The target was a DUF861 domain-containing protein from Alphaproteobacteria.

Target sequence: MTETRLDYERDGTTYVGEWAADVGAWRVHYDEWEFCHVLEGVCELTPDGGAPQRYTAGDSFVIEPGFSGVWRVVEPMRKRFVVRIG

Starting antibody Fv, with VH and VL each numbered sequentially: VH: EVQLVESGAEVKKPGASVKVSCKASGYTSTERPIHWVRQAPGQRLEWMGWIYPLFNYAKYSQKFQDRVTITRDTSASTAYMELSSLRSEDTAIYYCARTSDDNNYPYYAIEGMKFAYWGQGTLVTVSS VL: QSALTQPASVSGSPGQSITISCTGTSSDIGEDNYISWFQQHPGKAPKLMLYDVSKRASGVSSRFSGSKSGNTASLTISGLQAEDEADYYCSSVNIRIIIVFGGGTKLTVL

In silico complex, binder last:
Amino acid sequence: MTETRLDYERDGTTYVGEWAADVGAWRVHYDEWEFCHVLEGVCELTPDGGAPQRYTAGDSFVIEPGFSGVWRVVEPMRKRFVVRIG
Amino acid sequence: EVQLVESGAEVKKPGASVKVSCKASGYTSTERPIHWVRQAPGQRLEWMGWIYPLFNYAKYSQKFQDRVTITRDTSASTAYMELSSLRSEDTAIYYCARTSDDNNYPYYAIEGMKFAYWGQGTLVTVSS
Amino acid sequence: QSALTQPASVSGSPGQSITISCTGTSSDIGEDNYISWFQQHPGKAPKLMLYDVSKRASGVSSRFSGSKSGNTASLTISGLQAEDEADYYCSSVNIRIIIVFGGGTKLTVL
């Protein structure tokens, strides 16, 4: 299960909100830019051909356009995010 | 029960545009991406693109990206697919589709392969 | 653009089992578990039969089963019935996260 709450939108291109998820893993490909700040739990992002990058509560990271890999929730998590499209 | 109802058949001339609508009903509050898939007579299914549930942002297959626009009106639970510069080879049935409600994909994932719900199809005929 | 390869046609007699193959490149199908199968009767929209390689969609008979080995996915229909006569399409999500369909297989029952 995943849940998303949008708190802010500007011009259809910038979105700010909160995301929560149970344990799971998904293949992803980003054309968008995203900033994440982890509030609770643990995730790992594994770039194709690369090593897993682990993030826990208090960590912040950026996903650049062109990222391809696996998004894994290791422990049920919540994060704040800023997504920019365009 | 989830239902996707598409707009009626269209007859168009080469060079024109067509806009097909897809109204969703009968599901819970969970929003899911709407995908567009077409099928020319005797041909394979062909994925055209999709629109994210929360963002006013669509992704397109490379083949169609210069001619297709996918939009969504969340207040009407309706998605739209507009194809411009029509050619005779665009004659096809155009379907909208979405995944089952029991598979919750993150907004950053492109996971539409579980197309449990399909519109009835919209025949678009392009002829002079 | 990638495409998945299916045989053009397959036939069987009522009560028999048949298997339809779906082959792609490693980037299209290899390590990806997002394989789906669709049944399409003439004049109708496709119907989802299997997803995630081997999971049956709601209401789909246990006569339909799926598997994957290497870059080939397989749909097996056991206890073949007249109503199984249809076109069957496989699909996958390739490593660039685009949806790829097979060319379709026409199943003829007797």

All structures were computed, and each change in binding described here was predicted, not measured.

The first candidate, with L to I at position 54 and F to H at position 55 of VH, ranked far worse than the starting design. In CDR-H2, L54 had rested on target T4 and L6, and F55 on target L6 and Y15. The pair may have spoiled this largely nonpolar fit, but no reliable pose emerged to show how.

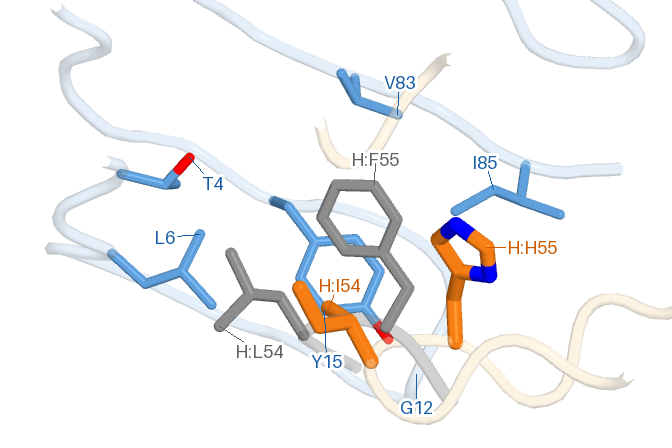
VH L54I and F55H near target T4, L6 and Y15, with old side chains gray, new ones orange and target residues blue. Throughout, dashed lines are the polar contacts of just the one model drawn; a bond that most other predictions lack is treated as absent in the text.

Replacing F with N at position 55 and Y with M at position 108 of VH was predicted to impair binding severely. Y108, in CDR-H3, had lain against target W19, V28, Y30 and W71, hydrogen bonding to the last. Two aromatic rings went at once, and the pose was too uncertain to apportion the loss.

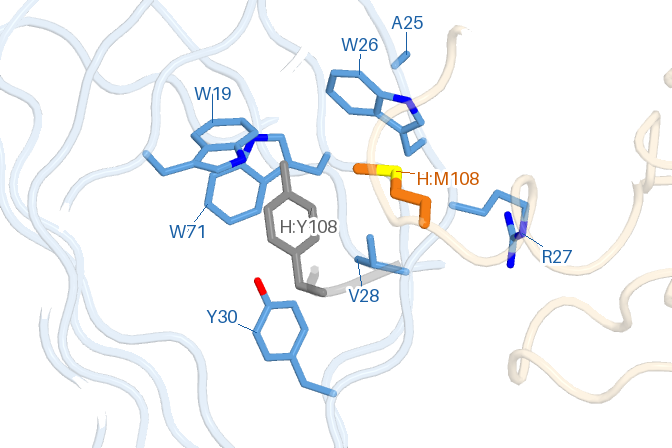
VH Y108M laid onto the parent's pose, near target W19, V28, Y30 and W71.

N to T at position 104 of VH, with I to A at position 95 of VL, ranked level with the parent. VH T104 traded contacts with target M1 and T2 for a backbone hydrogen bond to target W26. VL position 95 only grazed the target with either side chain.

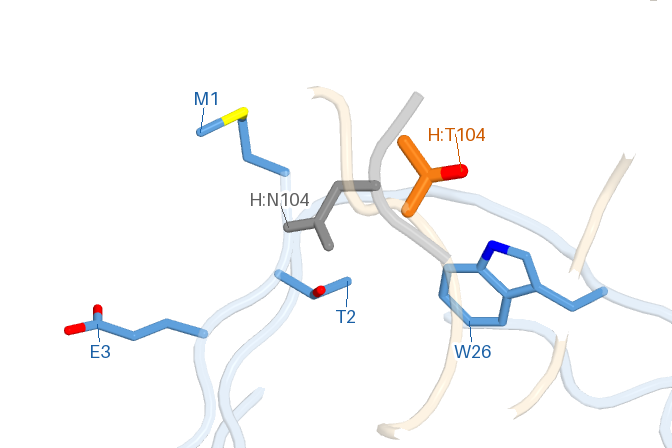
VH N104T with target M1, T2 and W26.

P to N at position 106 of VH left predicted binding about unchanged. The proline had sat against target T2, W19 and W26, whereas asparagine found no lasting partner. That packing was apparently dispensable in this parent.

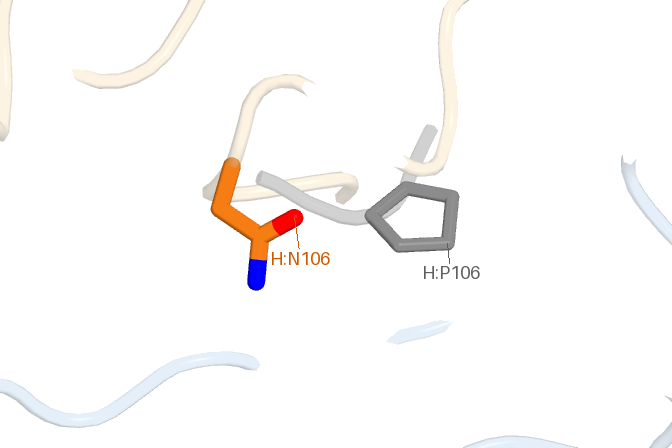
VH P106N, with the old binder laid onto the new pose and no target residue close enough to draw.

Y to F at position 107 and Y to S at position 108 of VH came out roughly even. F107 kept target W19 but lost F81, V83 and, lacking a hydroxyl, the hydrogen bond to E34. S108 touched target Y30 and hydrogen bonded to E32, which perhaps offset some lost packing.

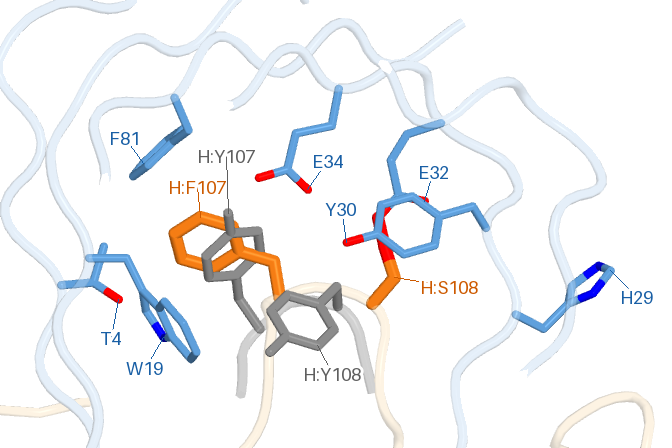
VH Y107F and Y108S among target W19, Y30, E32, E34 and F81.

A candidate with Y to F at position 108 of VH and I to L at position 97 of VL was predicted to bind more tightly, and became the parent. Without its hydroxyl, the VH ring lost the hydrogen bond to target W71 and settled against Y30, E32 and V83. In CDR-L3, L97 kept target H29 but released R27 and V28. The repositioned ring may have fitted better, though neither replacement was tested alone.

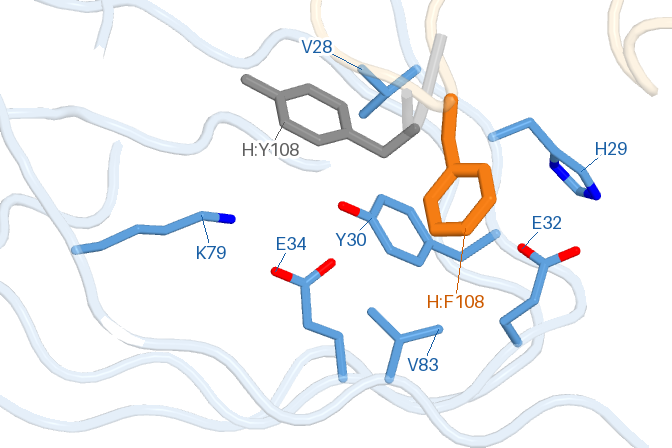
VH Y108F beside target Y30, E32 and V83.

Y to R at position 57 of VH made no appreciable difference to the ranking. In the parent, this CDR-H2 tyrosine hydrogen bonded to target E32 and leaned on E32 and I85. Arginine formed a salt bridge with E32 but gave up I85.

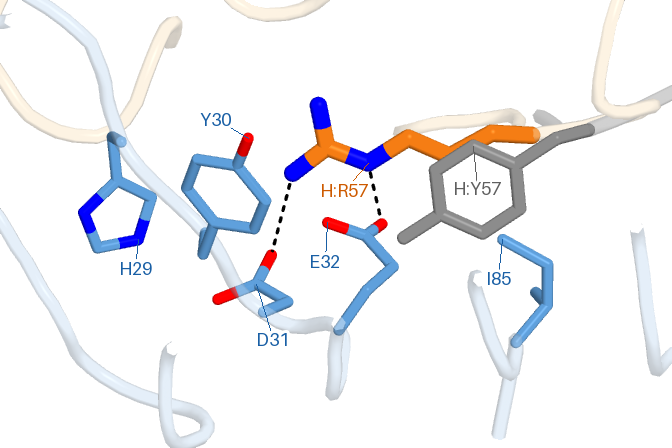
VH Y57R near target D31, E32 and I85.

Y to K at position 57 of VH was predicted to improve binding greatly, and was carried forward. Lysine also formed the salt bridge with target E32, which VH K59 relinquished, yet it stayed against I85. VH F55 gained target V83 and I85 as well. Since arginine had brought no gain, charge alone was not the explanation. The slimmer lysine probably suited the site by pairing with the acid while preserving the adjacent nonpolar packing.

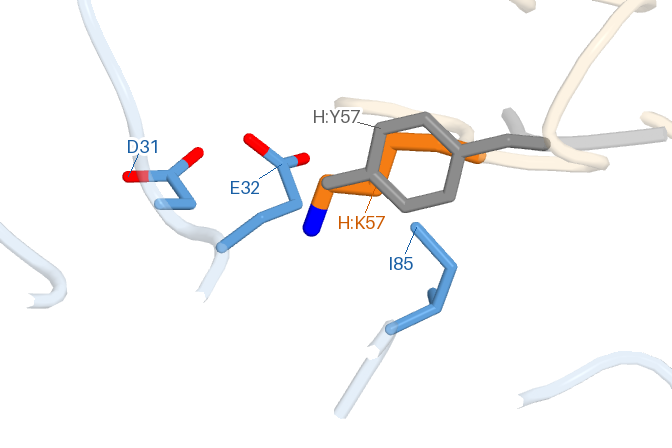
VH Y57K with target D31, E32 and I85.

R to L at position 96 and L to F at position 97 of VL came out behind in the prediction. Both original residues had touched target H29. L96 made no persistent contact, F97 lay on target R27 and V28 instead, and VH F108 lost its backbone hydrogen bond with H29. Loosening the hold around that histidine was a plausible cause.

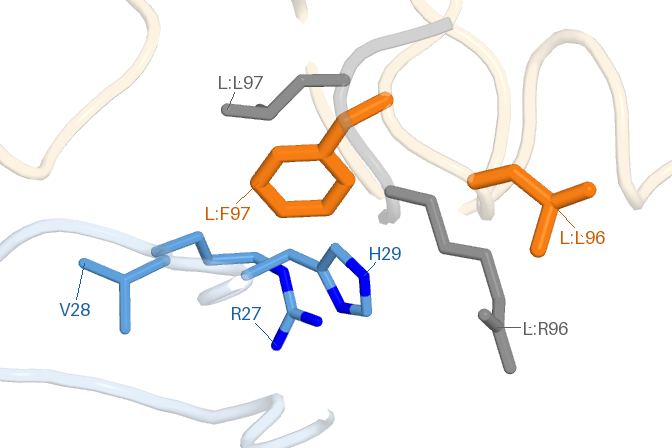
VL R96L and L97F along target R27, V28 and H29.

The candidate carrying F to V at position 108 of VH and I to L at position 95 of VL ranked worse. The short valine lay on target V28, without the ring's packing on Y30 and E32 or the backbone bond to H29. VH P106 and Y107 also left target W19. VL position 95 stayed marginal, so the disturbed CDR-H3 seemed the likelier cause.

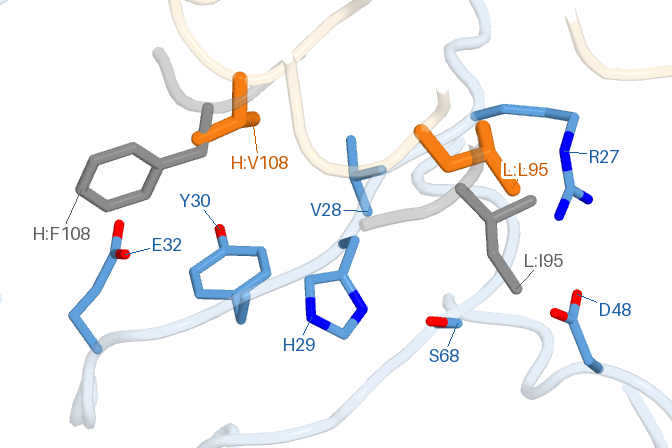
VH F108V and VL I95L near target R27, V28, H29, Y30 and E32.

With F to Y at position 55 and I to T at position 110 of VH, the design was predicted to bind much more weakly. Y55 retained target Y15 and I85 and picked up L6, but lost F81 and V83, a greasy surface that might disfavor a hydroxyl. T110 lost the packing and backbone hydrogen bond that isoleucine had made with target R27. The whole pose shifted, and either replacement could have been responsible.

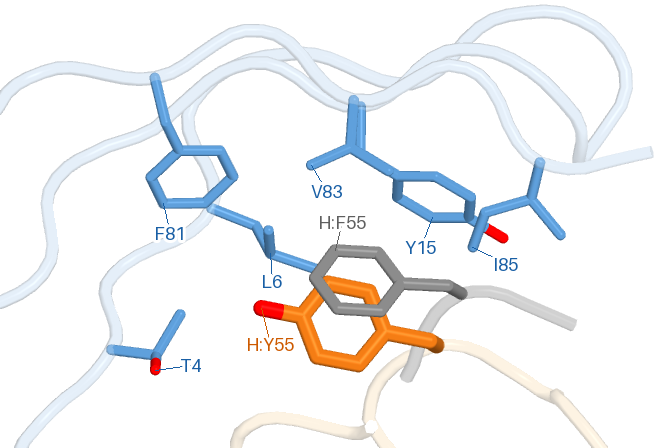
VH F55Y among target L6, Y15, F81, V83 and I85.

E to Y at position 111 of VH, together with Y to E at position 34 of VL, fell far behind in the prediction. VH E111 had rested on target W26, which tyrosine failed to do, and neither residue at VL position 34 held a stable contact. The backbone bond between VH F108 and target H29 also disappeared, suggesting an indirect effect on the loop.

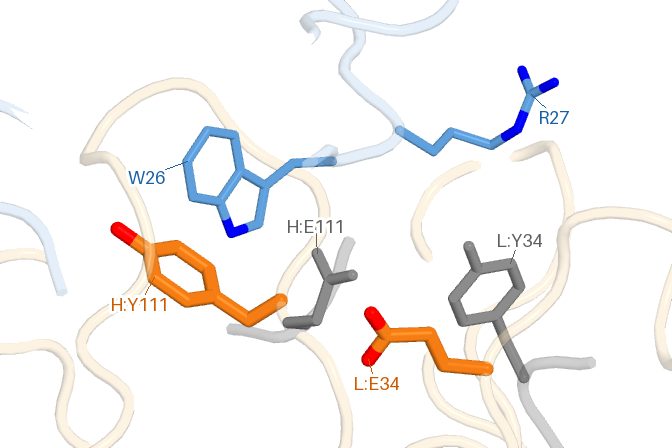
VH E111Y and VL Y34E with target W26 and R27.

A to S at position 109 of VH and I to M at position 29 of VL ranked better, giving a new parent. Serine, like alanine, only brushed target W26, R27 and V28, and VL position 29 had no regular target contact before or after. VL I95 gained packing on target R27, but the contacts did not otherwise explain the improvement.

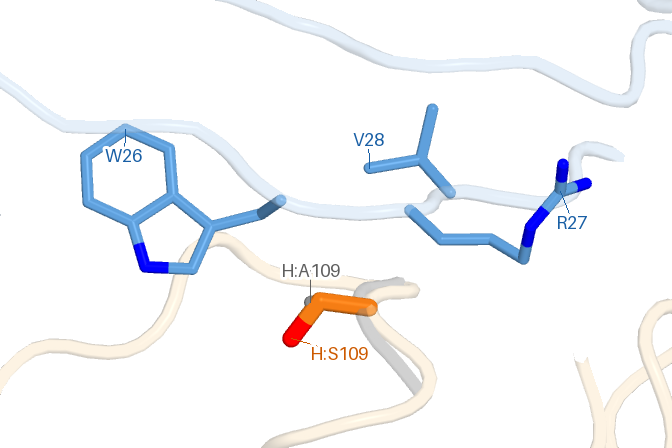
VH A109S beside target W26, R27 and V28.

I to Y at position 110 of VH was predicted to impair binding. Tyrosine still lay against target R27 and hydrogen bonded to it, but the bond between their backbones was gone. VL D32 and I95 lost their packing on R27 too, so the larger ring may have unsettled a site shared by both chains.

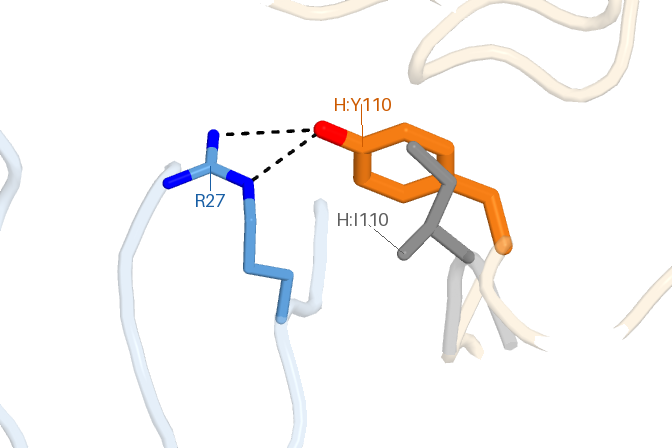
VH I110Y with target R27.

P to L at both position 33 and position 53 of VH ranked about the same as the parent. These CDR-H1 and CDR-H2 positions did not consistently touch the target with either residue, and the rigidity of proline seemed unnecessary there.

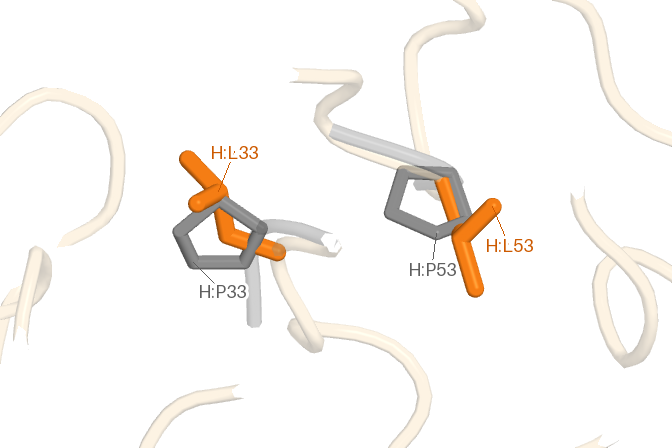
VH P33L and P53L, with no target residue close enough to draw.

Y to N at position 105 and F to T at position 108 of VH ranked far worse. N105 touched target T2 but lost the tyrosine's backbone hydrogen bond to it and its packing on W26. T108 turned to target W26 and the R27 backbone, abandoning H29, Y30 and E32. The smaller polar residues apparently could not hold CDR-H3 in the same place.

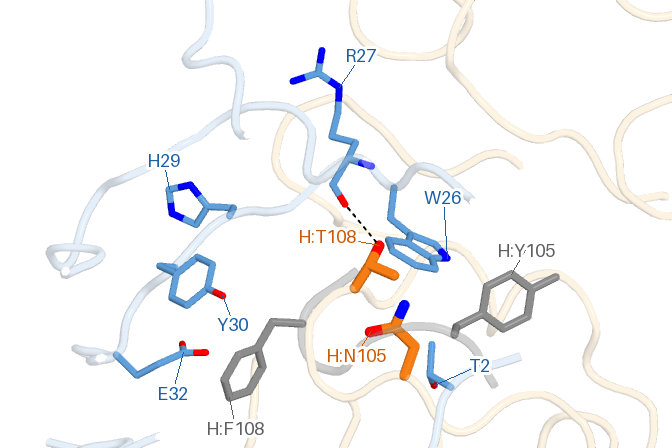
VH Y105N and F108T near target T2, W26, R27, H29, Y30 and E32.

N to Y at position 104 and I to P at position 110 of VH were together predicted to weaken binding sharply. Position 104 exchanged target M1 for T2, while P110 scarcely reached target R27. Proline has no amide hydrogen and constrains the main chain, which might explain the lost backbone bond with R27, though the tyrosine could also have contributed.

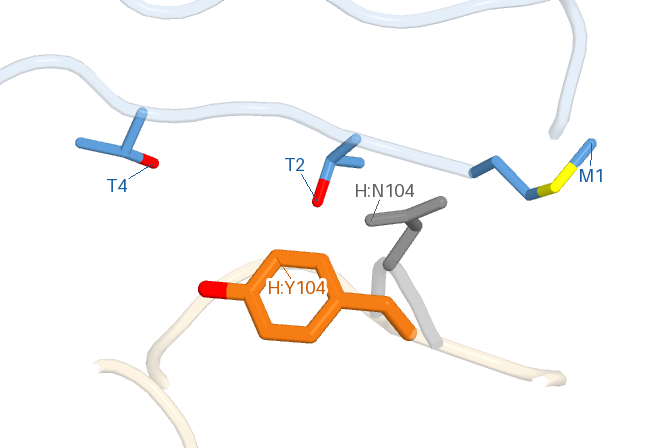
VH N104Y near target M1, T2 and T4.

The best design ranked far better than the start and had a confidently predicted interface. In VH it carried Y to K at position 57, Y to F at position 108 and A to S at position 109. In VL it carried I to M at position 29 and I to L at position 97.

Final sequence: VH: EVQLVESGAEVKKPGASVKVSCKASGYTSTERPIHWVRQAPGQRLEWMGWIYPLFNKAKYSQKFQDRVTITRDTSASTAYMELSSLRSEDTAIYYCARTSDDNNYPYFSIEGMKFAYWGQGTLVTVSS VL: QSALTQPASVSGSPGQSITISCTGTSSDMGEDNYISWFQQHPGKAPKLMLYDVSKRASGVSSRFSGSKSGNTASLTISGLQAEDEADYYCSSVNIRLIIVFGGGTKLTVL

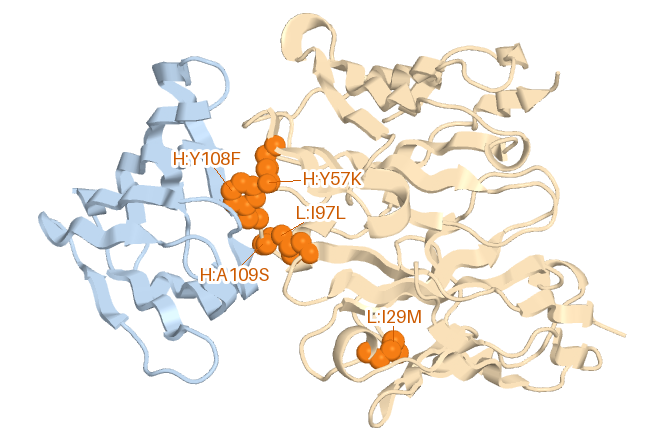
The final complex, with the target pale blue, the binder pale orange and side chains that differ from the start as orange spheres.

Overall, the predictions favored lysine at VH position 57, pairing with target E32 while lying on I85, alongside VH K59 paired with target D31. This was the only gain traced to a single replacement, and arginine did not reproduce it. They also favored keeping nonpolar VH L54 on target T4 and L6, and VH F55 on target Y15, F81, V83 and I85. Every candidate that altered F55 ranked far worse, although each carried a second replacement.

Along the target strand from W26 to Y30, the preferred arrangement had VH F108 and I110 bonded backbone to backbone with H29 and R27. VH Y105 and E111 lay on target W26, VL D32 formed a salt bridge with target R27, and VL R96 and L97 covered target H29. Once this arrangement was in place, the predictions argued against a small residue at VH position 108 or tyrosine, threonine or proline at 110, with only the tyrosine tested alone. VH positions 33, 53 and 106 looked more tolerant in the parents where they were tried.